# A nanobody against a Fido domain-containing protein

The nanobody covers a mostly helical surface of its target, a Fido domain-containing protein, where hydrophobic side chains lie among acidic residues and adjoining loops.

Target sequence: MIIRLTCEAVIAINESVTGPDHGLDSRDLLESAVGEPFQTWGGDDFHPTLVEKAAVLLRGIASNHPFRDGNKRTSWLSCVNFLALNESPLDRAKIDPILAGHMVLNVVKGEISYQDVAVWLAEHLQ

Starting nanobody: EVQLVESGGGLVQAGGSLRLFCAASGFTVRNKLMAWLRQAPGKRREWVATILGSIITLYADSVKDRFTISRDNAKNTVSLQMNSLKPEDTAIYFCAYKTLRRLGRVAEIGDYWGQGTQVTVSS

All structures and binding changes here are computed, not measured in the lab. Residues are numbered sequentially along each chain, not by an antibody scheme. Every mutation is in the nanobody's binding loops (CDR1, CDR2 and CDR3) and is made on the current lead, the best design so far.

## The loops facing the target's helices

Problem: Lys32 in CDR1 grazes target Asp116, and Thr99 in CDR3 grazes target Val119. With Lys32Tyr and Thr99Phe, is the nanobody predicted to hold on any differently?

Solution: Yes, its predicted hold weakens. No reliable bound arrangement emerges. The aromatic rings may be too bulky, but neither mutation is tested alone.

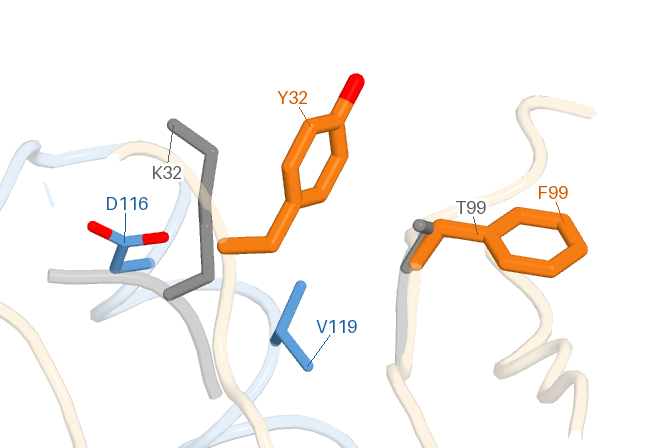
Lys32Tyr and Thr99Phe near target Asp116 and Val119, with old side chains gray, new ones orange and target residues blue. Throughout, dashed lines are the polar contacts of just the one model drawn; the discussion ignores those that don't recur across predictions.

Problem: Lys98 in CDR3 lies against target Glu123 and forms a salt bridge with it. Does Lys98Gly improve predicted binding?

Solution: No, predicted binding is worse, and the complex cannot be modelled with confidence. Glycine has neither the charge nor the reach of lysine, so losing the salt bridge is a likely cause.

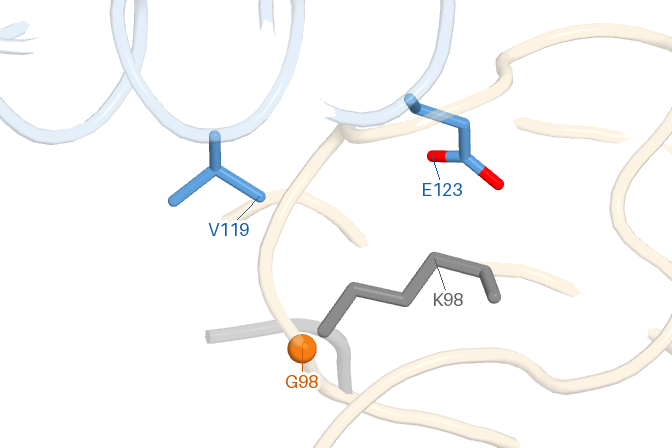
Lys98Gly, laid onto the earlier design's pose, with target Val119 and Glu123.

Problem: Leu100 in CDR3 nestles among target Val51, Glu52, Ala118 and Val119. Does Leu100Asn leave predicted binding unchanged?

Solution: No, predicted binding goes down. The nanobody's placement becomes uncertain, probably because a polar amide is a poor match for this largely nonpolar patch.

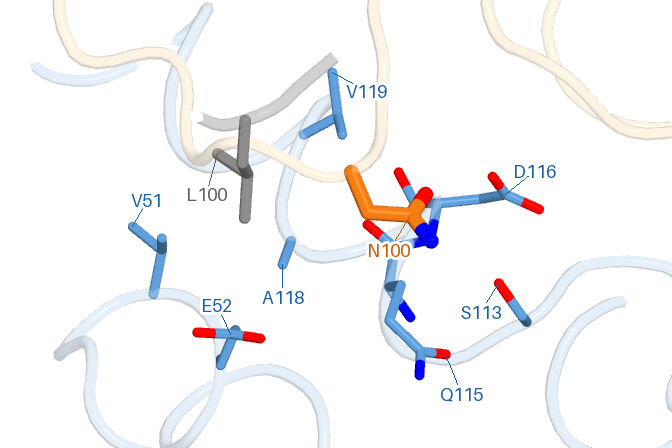
Leu100Asn, overlaid on the earlier design's pose, with target residues including Val51, Glu52, Ala118 and Val119.

Problem: Thr57 in CDR2 just reaches target Leu99. Predict the consequence of Thr57Tyr for target engagement.

Solution: Engagement is expected to weaken, so the starting design remains the current lead. There is no dependable model of the complex, and threonine's faint contact does not explain the loss.

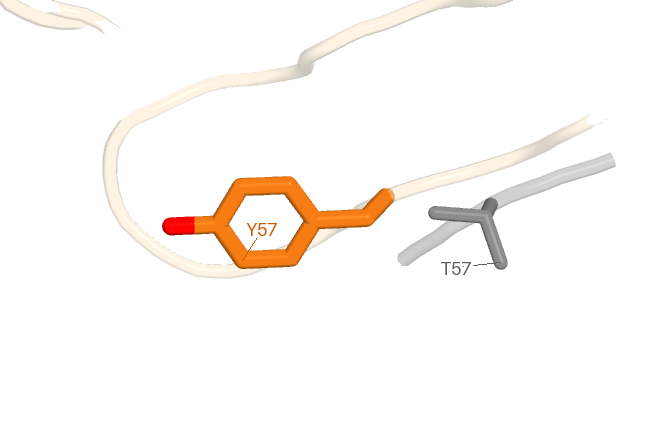
Thr57Tyr, with no target residue close enough to draw.

## Polar contacts of CDR1 and CDR3

Problem: Asn31 in CDR1 hydrogen-bonds to the backbone of target Glu111. If we swap in Asn31Gly, does the modelled hold change?

Solution: Yes, the design is predicted to hold on far better and becomes the current lead. Gly31 only brushes target Glu111, Ile112 and Asp116. Elsewhere, nanobody Leu52 gains contact with target Met103, while nanobody Ile109 loses its packing against target Val119. Removing the side chain may let the loops settle in a way that outweighs the lost hydrogen bond.

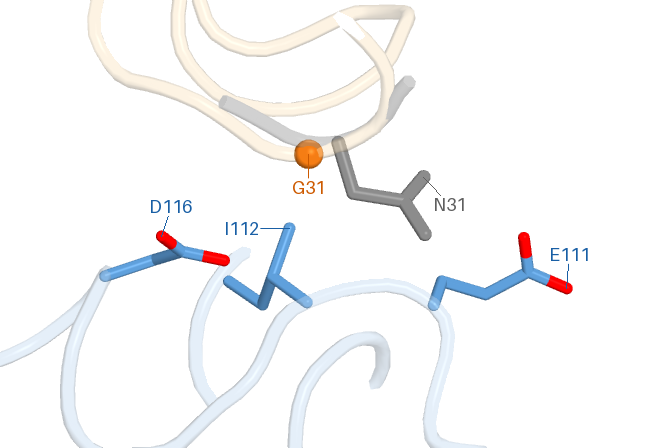
Asn31Gly beside target Glu111, Ile112 and Asp116.

Problem: Lys98 pairs with target Glu123, and Arg105 in CDR3 shares a backbone-to-backbone hydrogen bond with target Leu50. Do Lys98His and Arg105Ile improve predicted binding?

Solution: No, predicted binding is far worse, with no trustworthy pose. Histidine, shorter and mostly neutral, probably cannot maintain the salt bridge, though either mutation could be responsible.

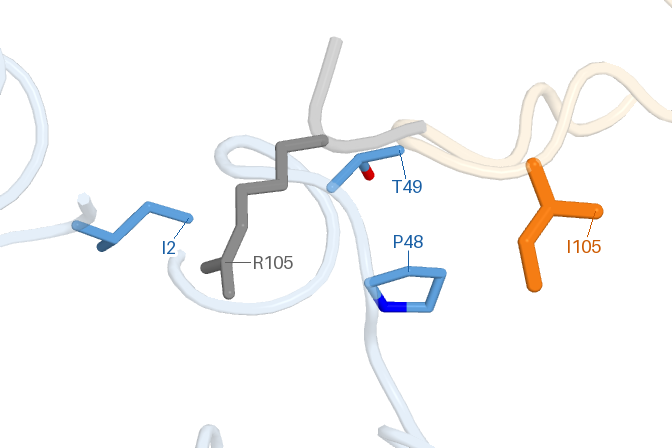
Arg105Ile, laid onto the earlier design's pose, with target Ile2, Pro48 and Thr49.

Problem: Arg105 bonds to target Leu50 through its main chain. Does Arg105Gly leave predicted binding unchanged?

Solution: No, predicted binding falls sharply, and the model finds no convincing placement. Glycine retains the atoms needed for that bond, but its flexibility may leave this stretch of backbone poorly organized.

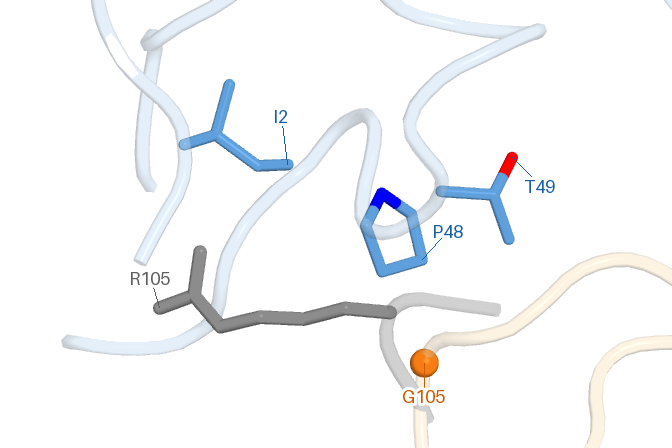
Arg105Gly near target Ile2, Pro48 and Thr49.

## Packing by CDR2 and CDR3

Problem: Gly53 in CDR2 lightly touches target Ile112. Predict the consequence of Gly53Trp for engagement.

Solution: Much weaker engagement is predicted. The tryptophan lies against target Leu99, His102, Met103, Asn106, Ile112 and Trp120. However, nanobody Leu33 loses its packing with target Val119, as does nanobody Leu52 with target Met103 and Ile112. The ring seems to act as a wedge, making contacts at its neighbours' expense.

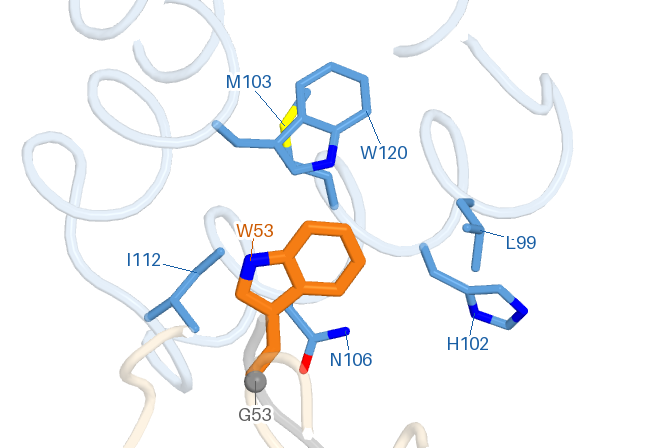
Gly53Trp among target Leu99, His102, Met103, Asn106, Ile112 and Trp120.

Problem: Leu52 in CDR2 rests on target Met103, Ile112 and Trp120, and Ala107 in CDR3 on target Thr49. With Leu52Trp and Ala107Gln, is the predicted hold any different?

Solution: Yes, the predicted hold is far weaker. The design has no well-defined bound position. Both replacements are larger, so crowding is plausible, but their effects cannot be separated.

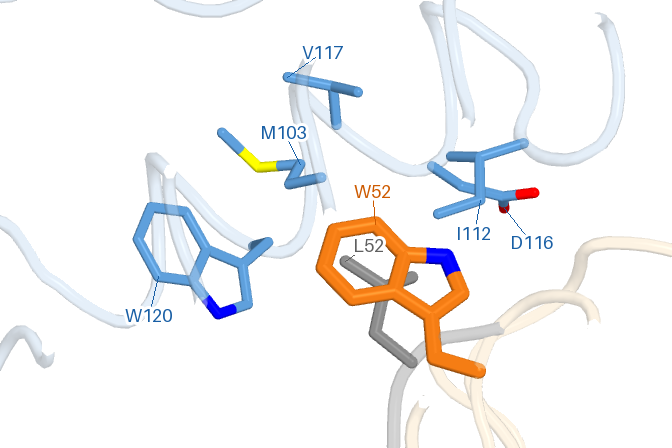
Leu52Trp with target Met103, Ile112, Asp116, Val117 and Trp120.

Problem: In CDR3, Thr99 skims target Val119, and Gly104 skims target Pro48 and Thr49. Do Thr99Ile and Gly104Met improve computed binding?

Solution: No, computed binding is much worse, and no reliable complex results. The faint original contacts explain little, although either mutation might alter the loop's shape.

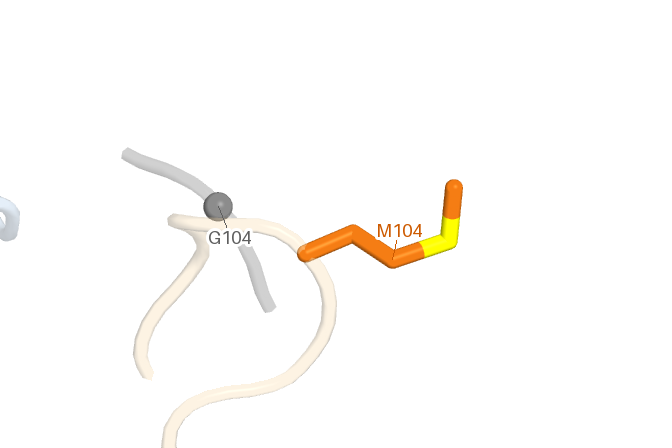
Gly104Met, with no target residue near enough to show.

Problem: Ile55 in CDR2 sits against target His102, and Ile109 in CDR3 against target Ala122 and Glu123. Do Ile55Ser and Ile109Val leave predicted binding unchanged?

Solution: No, predicted binding goes up, and both mutations join the current lead. Ser55 only grazes target Asn106, while Val109 keeps the isoleucine's partners. Smaller side chains may ease the fit, or serine may suit a partly exposed spot, but neither mutation can be credited alone.

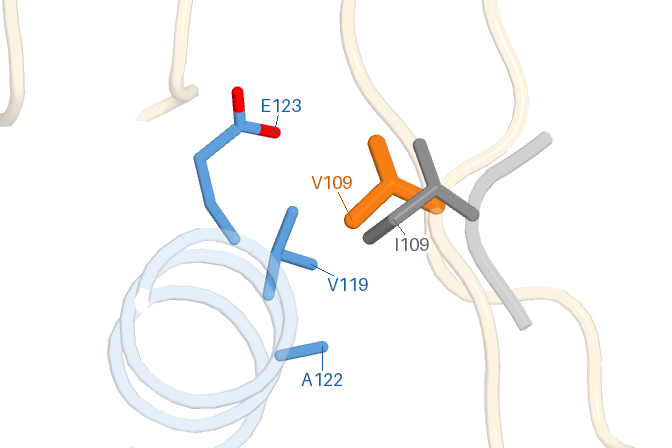
Ile109Val beside target Val119, Ala122 and Glu123.

## CDR1 beside target Glu111 and Trp120

Problem: Gly31 brushes target Glu111, Ile112 and Asp116. Predict the consequence of the reversal Gly31Asn for engagement.

Solution: Engagement is expected to be far weaker. The hydrogen bond to the backbone of target Glu111 returns, and nanobody Leu52 loses its packing against target Met103. This mirrors Asn31Gly and supports the inference that asparagine here hinders packing nearby.

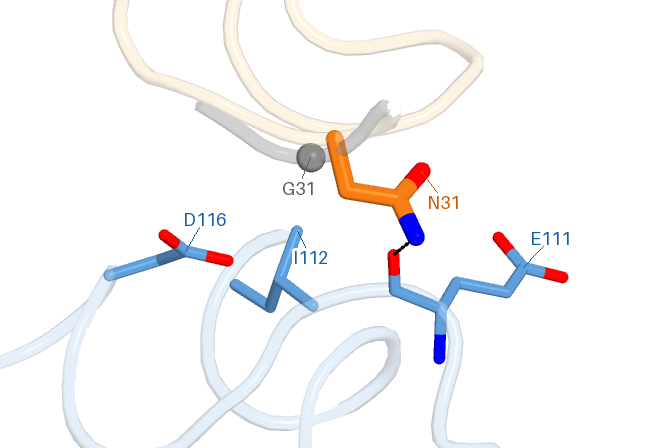
Gly31Asn with target Glu111, Ile112 and Asp116.

Problem: Leu33 in CDR1 leans on target Val119 and Trp120. If we swap in Leu33Val, does the modelled hold change?

Solution: Yes, the modelled hold improves, making this design the current lead. Val33 keeps the same partners, so the contacts do not explain the gain. A shorter, more rigid hydrophobic side chain may simply fit more comfortably.

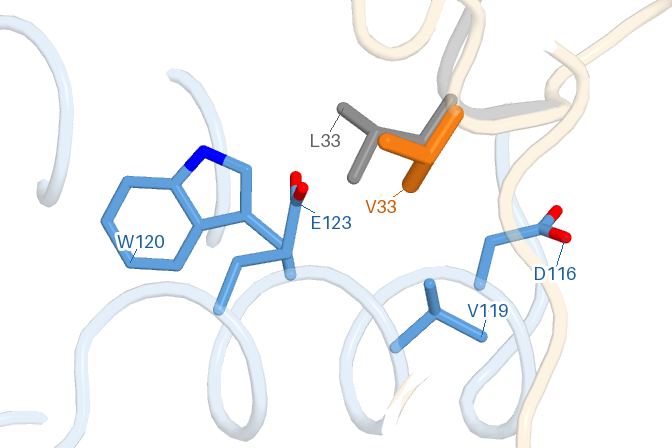
Leu33Val with target Asp116, Val119, Trp120 and Glu123.

## Around target Leu50 and Ile112

Problem: In the current lead, Arg105 touches target Ile2 as well as bonding to the backbone of target Leu50. Does Arg105Asn improve predicted binding?

Solution: No, predicted binding stays about the same, and the current lead keeps arginine. Asn105 preserves the backbone bond but gives up the packing with target Ile2. Taken with the glycine result, this suggests that backbone geometry matters more here than charge or length.

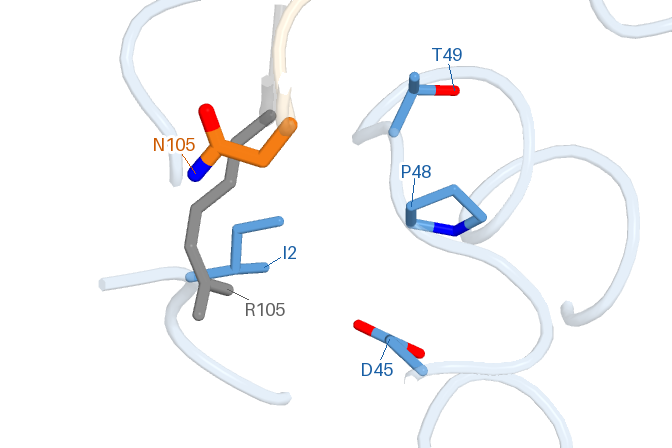
Arg105Asn near target Ile2, Asp45, Pro48 and Thr49.

Problem: Leu100 still sits among target Val51, Glu52, Ala118 and Val119. Does Leu100Arg leave computed binding unchanged?

Solution: No, computed binding drops steeply, and the bound position is uncertain. Despite the neighbouring glutamate, arginine fares poorly, as asparagine does, so the site probably needs a hydrophobic side chain.

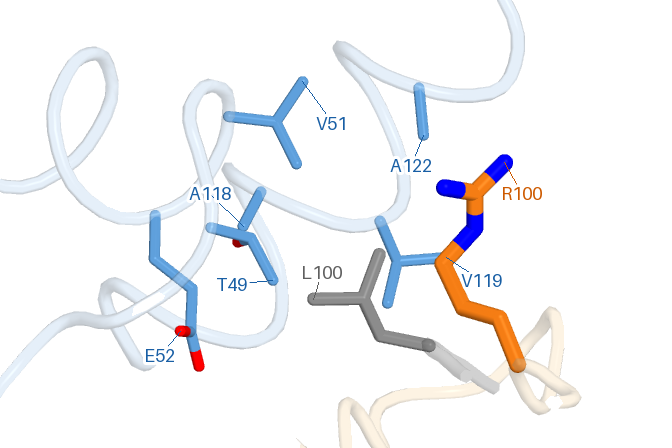
Leu100Arg with target Thr49, Val51, Glu52, Ala118, Val119 and Ala122.

Problem: Gly31 lightly contacts target Glu111, Ile112 and Asp116, and Gly53 just reaches target Ile112. Predict the consequence of Gly31Lys with Gly53Trp for engagement.

Solution: Far weaker engagement is predicted, without a credible model of the complex. Gly53Trp is damaging by itself in an earlier design and may account for the loss, leaving the lysine's share unknown.

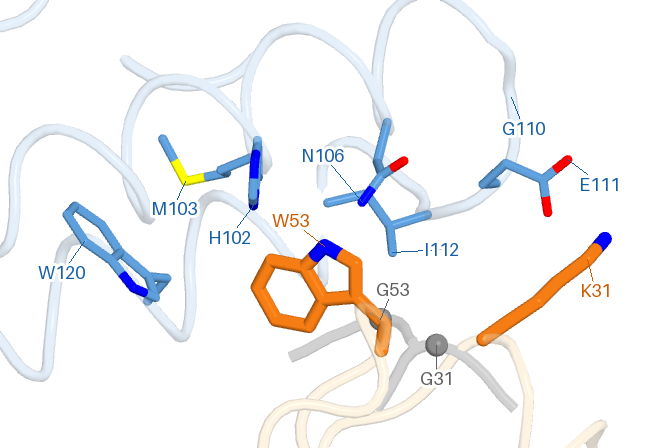
Gly53Trp and Gly31Lys with target residues including His102, Met103, Glu111, Ile112 and Trp120.

## The whole interface

The best design overall carries Asn31Gly, Leu33Val, Ile55Ser and Ile109Val. It is predicted to bind far better than the start, and its interface is modelled with confidence.

Final nanobody: EVQLVESGGGLVQAGGSLRLFCAASGFTVRGKVMAWLRQAPGKRREWVATILGSSITLYADSVKDRFTISRDNAKNTVSLQMNSLKPEDTAIYFCAYKTLRRLGRVAEVGDYWGQGTQVTVSS

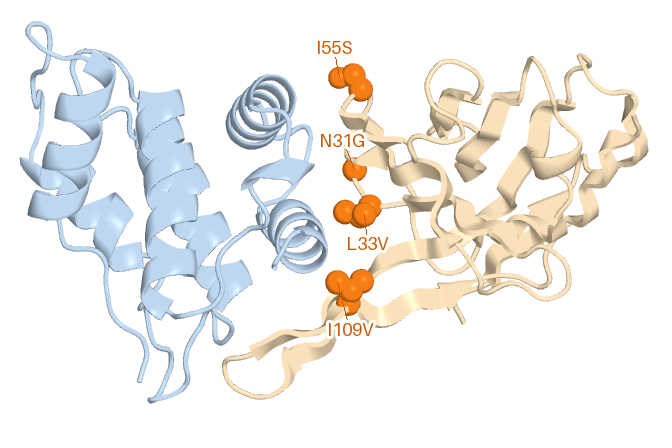
The final complex, with the target pale blue, the nanobody pale orange and side chains that differ from the start as orange spheres.

The predictions favor moderately sized hydrophobic side chains against this target. Nanobody Val33 and Leu52 share target Trp120, nanobody Ile56 and Leu58 cover the target helix bearing Leu99, His102 and Met103, and nanobody Leu100 fills the patch around target Val51 and Val119. Nanobody Ala107 and Val109 add compact contacts with target Thr49 and Ala122, respectively.

Alongside this packing, the favored design pairs nanobody Lys98 with target Glu123 and nanobody Arg102 with target Glu52, although no mutation tests the latter salt bridge. Nanobody position 105 appears to need a residue that supports the backbone bond to target Leu50, as arginine and asparagine both do.

The predictions also favor glycine at nanobody positions 31 and 53. They argue against a polar or charged side chain at 100, glycine at 98 or 105, and any added hydrogen bond or large ring that costs neighbouring residues their packing.